Mutating a minibinder against glutathione S-transferase

The target is glutathione S-transferase from Neptunomonas.

Target sequence: MKPVLYGAPLSPFVRKVRLLLALKGIEYDSKMIVPYATPEGYEQFNPLKRIPALTLGEHTLADSAVIAHFLEATYPDHALIPDDFFLKARCEWFEKYADYELAPHTTFTAFSQRILSRIAGQQPDEEAIHKAVHDKLPPHFDYLESQLQGNYFVADRLTLADIAIASQLISYEHAGETVPEQEWPKLSLFYKNFKQKLAVEKILTSEKAILRKILGS

Starting binder sequence: MLNKKEQFDQMRKLIRIFKETDEEHGLGAEFDADYFLSKIDEMEEEAKKTGLTEKESANKLHKKLNLLFSY

All structures and binding changes described here are computer predictions, not measurements.

Does the H62F variant bind the target less or more avidly than the starting design? About equally, the model predicts. In the binder's third helix, His62 hydrogen-bonds to target Ser112 and Gln122 and rests against Leu116 and Ser117. Phenylalanine cannot form those bonds but touches the same residues, so its packing may compensate. The starting design remains the running best.

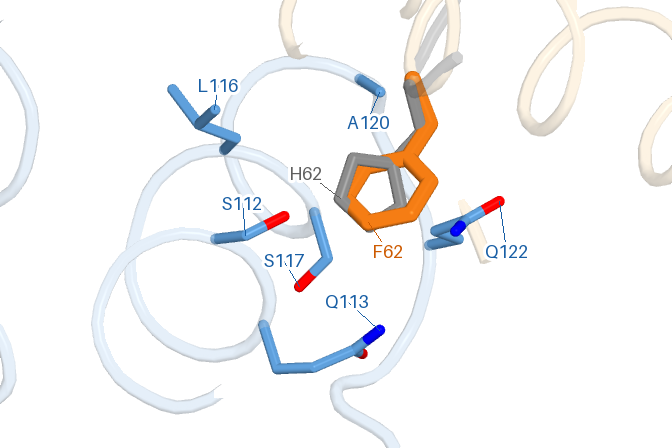
H62F beside target Ser112, Leu116, Ser117 and Gln122, with the old side chain gray, the new one orange and target residues blue. These views use one predicted model apiece and draw its polar contacts as dashes; the description keeps to bonds found in a majority of the models.

What does L2H do to binding? It leaves predicted binding essentially unchanged. Leu2, in the binder's opening loop, lies against target Gly121, and their backbones share a hydrogen bond. Histidine loses the bond and only grazes the glycine, suggesting that this attachment contributes little. Leu2 stays.

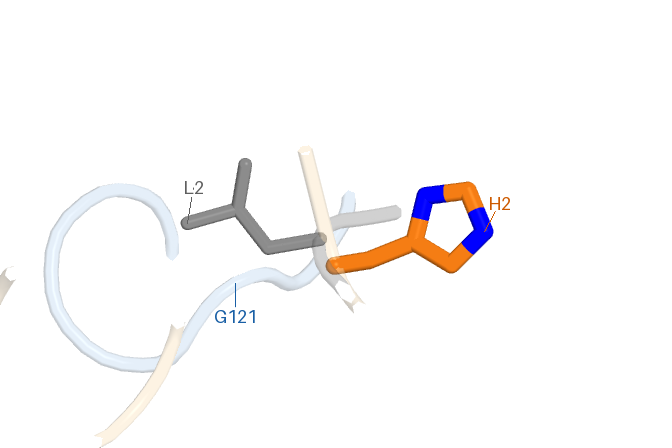
L2H beside target Gly121.

Does N66D reduce how well the binder holds onto the target? No, the modelled hold is about the same. Asn66, in the binder's third helix, hydrogen-bonds to target Ser112. Aspartate is similar in size and keeps a bond to that serine despite its negative charge. The mutation is not carried forward.

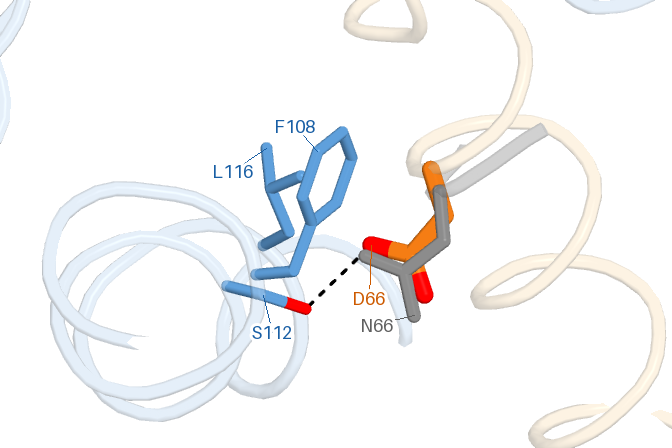
N66D with target Phe108, Ser112 and Leu116.

Do D22T and F36Y together reduce the binder's affinity? No, they raise the predicted affinity. In the binder's second helix, Phe36 lies against target Val34, Ala37, Thr38 and Pro39. Tyrosine keeps the Val34 and Ala37 contacts and adds a hydrogen bond to the Val34 backbone. A ring tipped with a hydroxyl plausibly suits a loop offering both nonpolar side chains and an accessible backbone. Binder residue 22 only brushes target Met32 before and after, though this variant alone cannot separate the mutations. Both enter the running best.

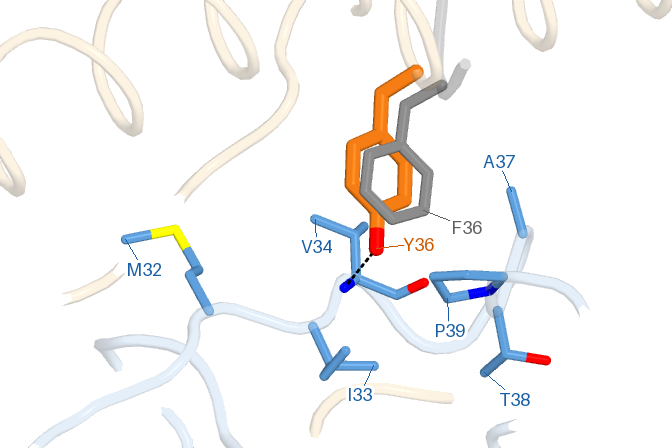
F36Y with target Val34, Ala37, Thr38 and Pro39.

Do Y36N and A58I raise, lower or preserve binding? They lower predicted binding sharply. Asparagine at binder position 36 still touches target Val34 but loses the backbone bond and the Ala37 contact, and neighboring binder Tyr35 loses its bond to that alanine. In the third helix, binder Ile58 meets target Gln122 as Ala58 did. Removing the ring is the likelier cause, but the bulkier isoleucine may share the blame. Neither is kept.

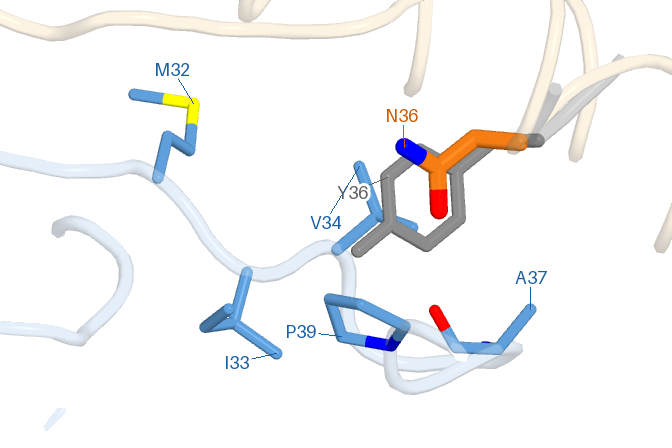
Y36N with target Val34, Ala37 and Pro39.

Does the K39M variant bind less or more avidly than the running best? About equally, by prediction. Lysine and methionine at this site in the binder's second helix both lean on target Ala37, so the contact seems not to need a positive charge. Lys39 stays.

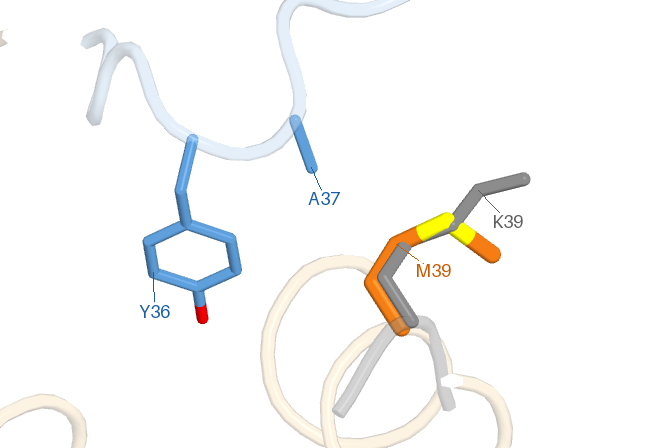
K39M beside target Tyr36 and Ala37.

How does Y71R affect binding? Computed binding hardly moves. Tyr71, the binder's last residue, sits against target Phe13, Asp99 and Tyr100. Arginine keeps the aromatic neighbors and bonds to the Asp99 backbone, while a bond from the binder's backbone to target Arg50 disappears. Its flat guanidinium group may stand in for the ring. Tyr71 is retained.

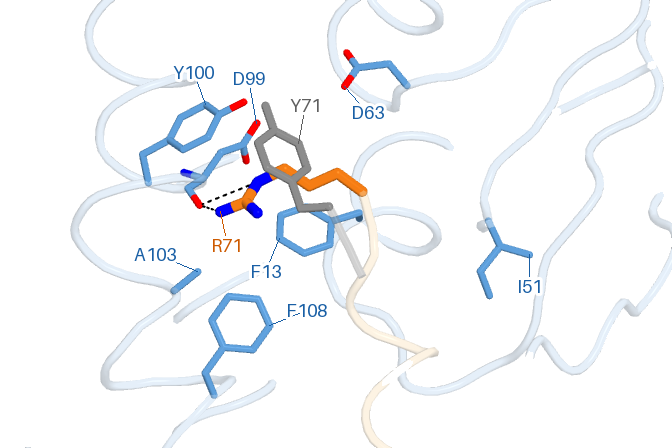
Y71R with target Phe13, Asp99 and Tyr100.

Do K13N and G28H loosen the binder's hold? No, the predicted hold is much the same. Lys13, in the binder's first helix, bonds to the backbone of target Lys213 and touches Ile214, whereas asparagine bonds to target Ser217, perhaps an even trade. Histidine at binder loop position 28 scarcely reaches target Ser30, where glycine had no stable partner. Neither is adopted.

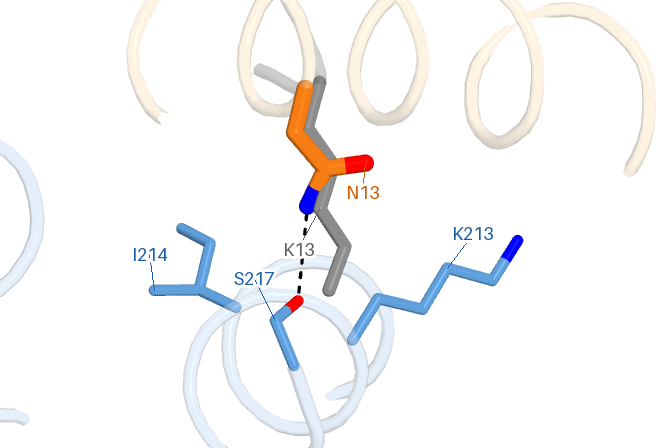
K13N with target Lys213, Ile214 and Ser217.

Does F69I reduce affinity for the target? No, it raises the computed affinity. At the end of the binder's third helix, Phe69 occupies a largely hydrophobic patch formed by target Ser11, Pro12, Thr107, Phe108, Phe111 and Leu116. Isoleucine exchanges Ser11 for Ser112 and keeps the rest, so its smaller, branched shape may simply fit better. Elsewhere, binder Gln10 gains contact with target Ile119 and Ile214. F69I joins D22T and F36Y in the running best.

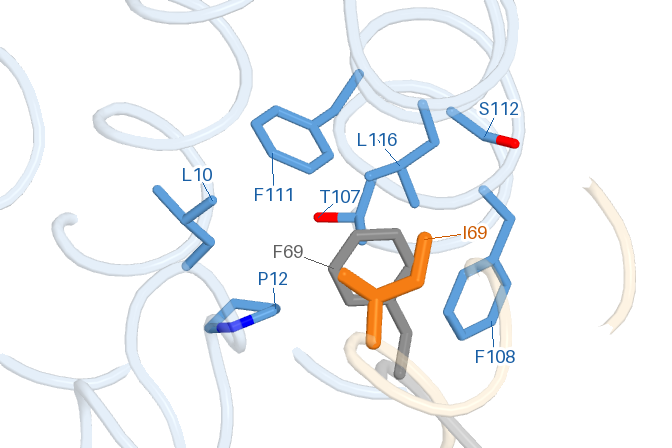
F69I among target Pro12, Thr107, Phe108, Phe111, Ser112 and Leu116.

Does the reversion T22D raise, lower or preserve binding? It preserves predicted binding. Thr22, in the binder's first helix, now rests on target Met32, which aspartate only skims. Undoing this mutation alone makes little difference, which points to F36Y as the source of their joint gain. The running best keeps Thr22.

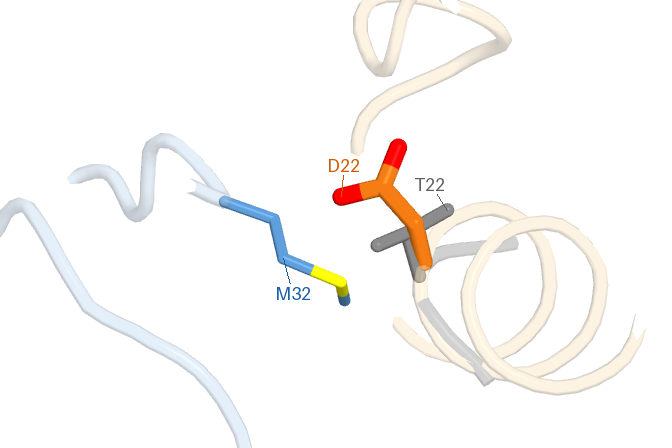
T22D beside target Met32.

Does the variant with F31Y and N59Y bind less or more avidly? It is expected to bind about equally. Binder loop residue Phe31 touches target Met32 and Val34, while tyrosine keeps only Met32. In the third helix, binder Tyr59 gives up the hydrogen bond that Asn59 makes to target Gln122. New contacts, including a bond from binder Thr21 to target Lys213, may offset these losses. Neither mutation is kept.

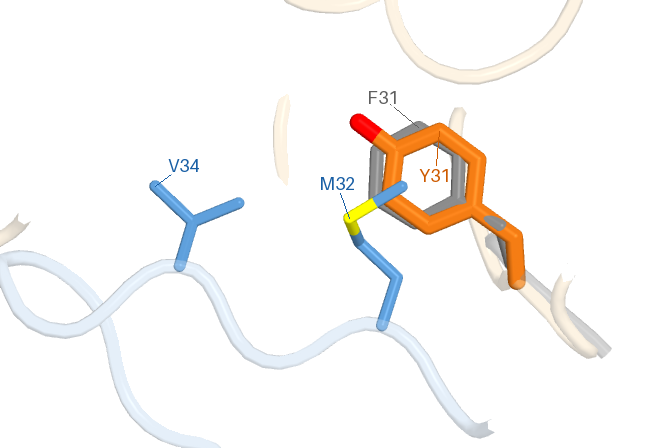
F31Y with target Met32 and Val34.

What does I17A do to binding? It leaves modelled binding about where it was. Ile17, in the binder's first helix, spans target Ile210, Lys213 and Ile214, but alanine reaches only Lys213. Losing hydrophobic packing usually has a cost, and the contacts do not clearly explain its absence here. Ile17 stays.

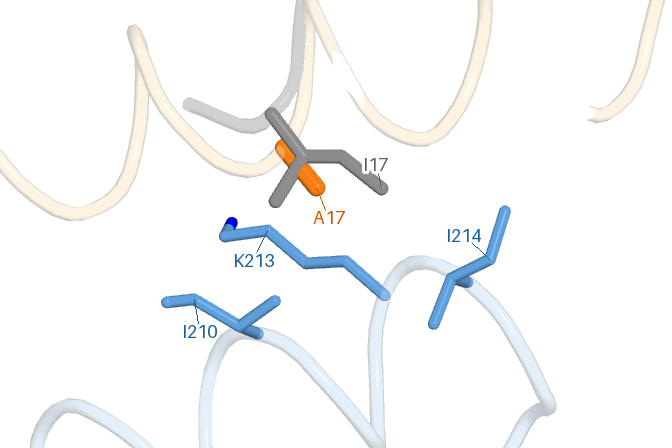
I17A with target Ile210, Lys213 and Ile214.

Do E30L and Y71F weaken the hold on the target? No, the computed hold is largely unaffected. Binder loop residue Glu30 only grazes target Lys31, and leucine finds no lasting partner. Binder Phe71 stays against target Phe13, Asp99 and Tyr100 without tyrosine's bond to the Asp99 backbone, while its own backbone bonds to target Arg50. The hydroxyl therefore looks dispensable. The running best is unchanged.

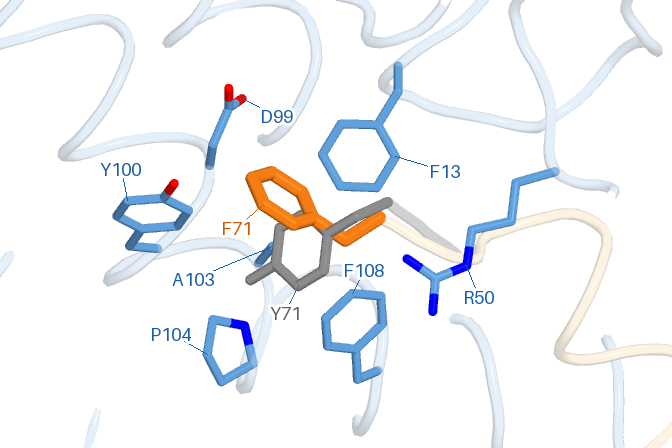
Y71F with target Phe13, Arg50, Asp99 and Tyr100.

Do E24Y and L68K reduce the binder's affinity? Yes, predicted affinity falls steeply. In the first helix, binder Glu24 forms a salt bridge with target Lys213. Tyrosine loses it, lying instead against target Ser206, Ala209 and Ile210. In the third helix, binder Lys68 keeps leucine's contact with target Pro35, adds Lys49 and forms a backbone bond with Ile51, as the binder shifts position. The lost salt bridge could be responsible, as could a positive charge placed at a nonpolar contact near a target lysine. Both mutations are dropped.

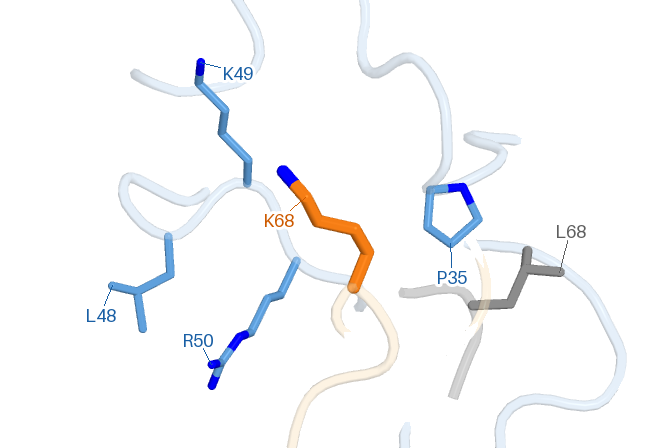
L68K near target Pro35, Lys49 and Arg50, with the old binder superimposed on the new pose.

With H62F and Y71R combined, does the variant bind less or more avidly? About equally, in the prediction. Binder Phe62 again replaces hydrogen bonds to target Ser112 and Gln122 with packing. Binder Arg71 reproduces tyrosine's contacts with target Phe13, Asp99, Tyr100 and Phe108. The result agrees with each mutation's earlier showing, and neither is adopted.

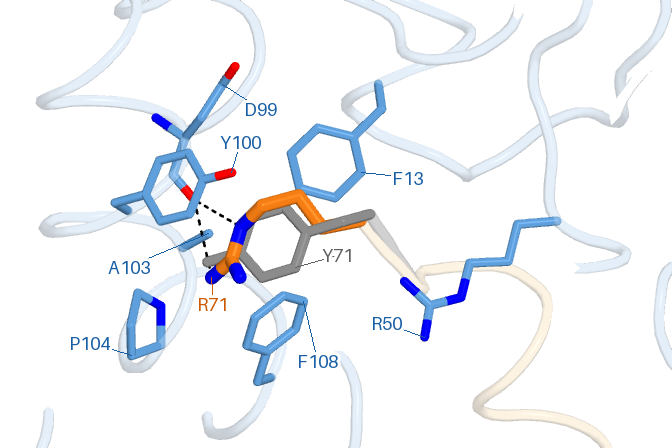
Y71R among target Phe13, Asp99, Tyr100 and Phe108.

What effect do L65M and S70G have on binding? Predicted binding stays about level. Leu65, in the binder's third helix, nestles against target Leu116, Ile119 and Ala120. Methionine, also hydrophobic, retains Leu116 and Ile119, which may be enough. Binder position 70 makes only glancing contact as either serine or glycine. Neither is carried forward.

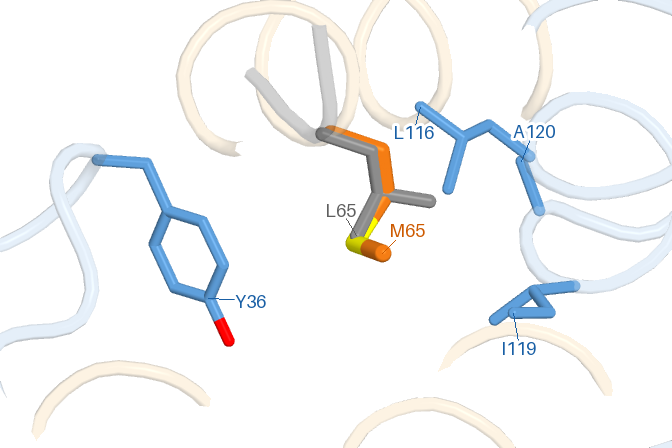
L65M with target Leu116, Ile119 and Ala120.

Do L27E and Y71R reduce how well the binder holds on? No, the modelled hold is similar. Binder loop residue Leu27 touches target Ser30, whereas glutamate makes no consistent contact. Nearby, binder Glu30 gains backbone bonds to target Ser30 and Met32, possibly compensating, and binder Arg71 again matches tyrosine's contacts. The running best stands.

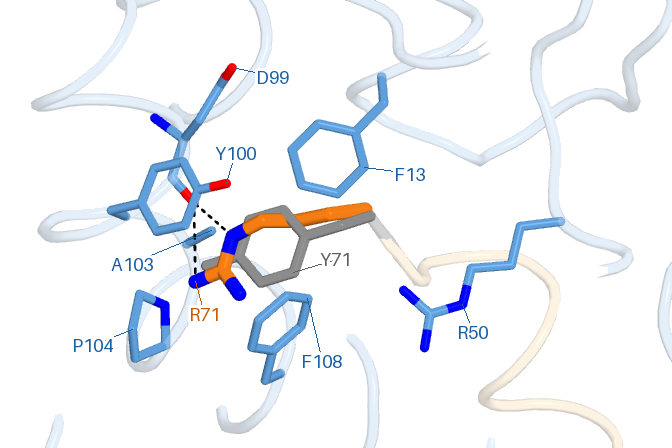
Y71R beside target Phe13, Asp99, Tyr100 and Phe108.

Does K13H reduce affinity for the target? No, it leaves predicted affinity roughly as is. Binder His13 keeps lysine's contact with target Ile214 but loses the bond to the backbone of target Lys213. As with asparagine here, that bond appears unnecessary. Lys13 stays.

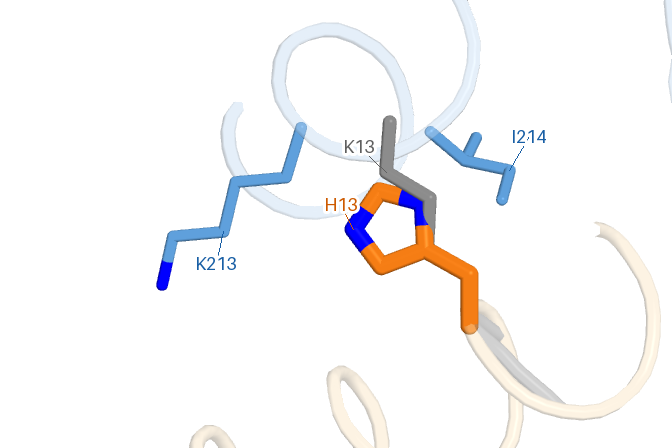
K13H beside target Lys213 and Ile214.

The best design overall carries D22T, F36Y and F69I. It is predicted to bind far better than the starting design, and its interface is modelled with confidence.

Final binder sequence: MLNKKEQFDQMRKLIRIFKETTEEHGLGAEFDADYYLSKIDEMEEEAKKTGLTEKESANKLHKKLNLLISY

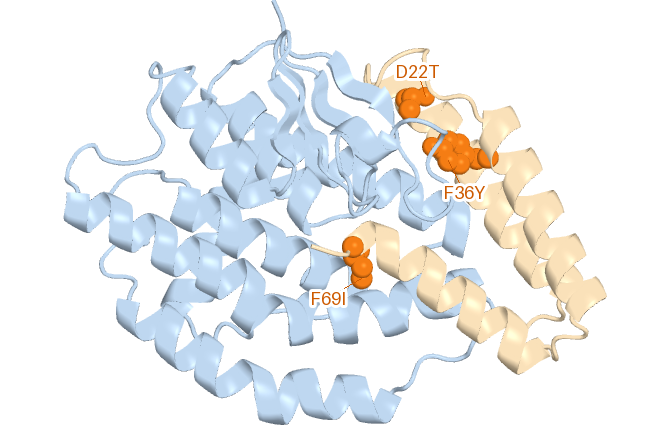
The final complex, with the target pale blue, the binder pale orange and the side chains changed by D22T, F36Y and F69I as orange spheres.

For this target, the predictions most clearly favor tyrosine at binder position 36, where it packs against target Val34 and Ala37 and bonds to the loop's backbone, and isoleucine over phenylalanine at position 69, in the hydrophobic patch around target Phe108, Phe111 and Leu116. The favored design also has leucine at binder position 68 against target Pro35, glutamate at 24 paired with target Lys213, and a hydrophobic side chain at 65 against target Leu116 and Ile119.

There is more freedom elsewhere on the binder. Position 62 accepts histidine or phenylalanine, position 71 accepts tyrosine, phenylalanine or arginine, and the substitutions tried at 2, 13, 17, 22, 39 and 66 make little predicted difference. The predictions disfavor a small polar residue at 36 combined with a bulkier one at 58, and tyrosine at 24 combined with lysine at 68, although neither pair reveals which mutation does the harm.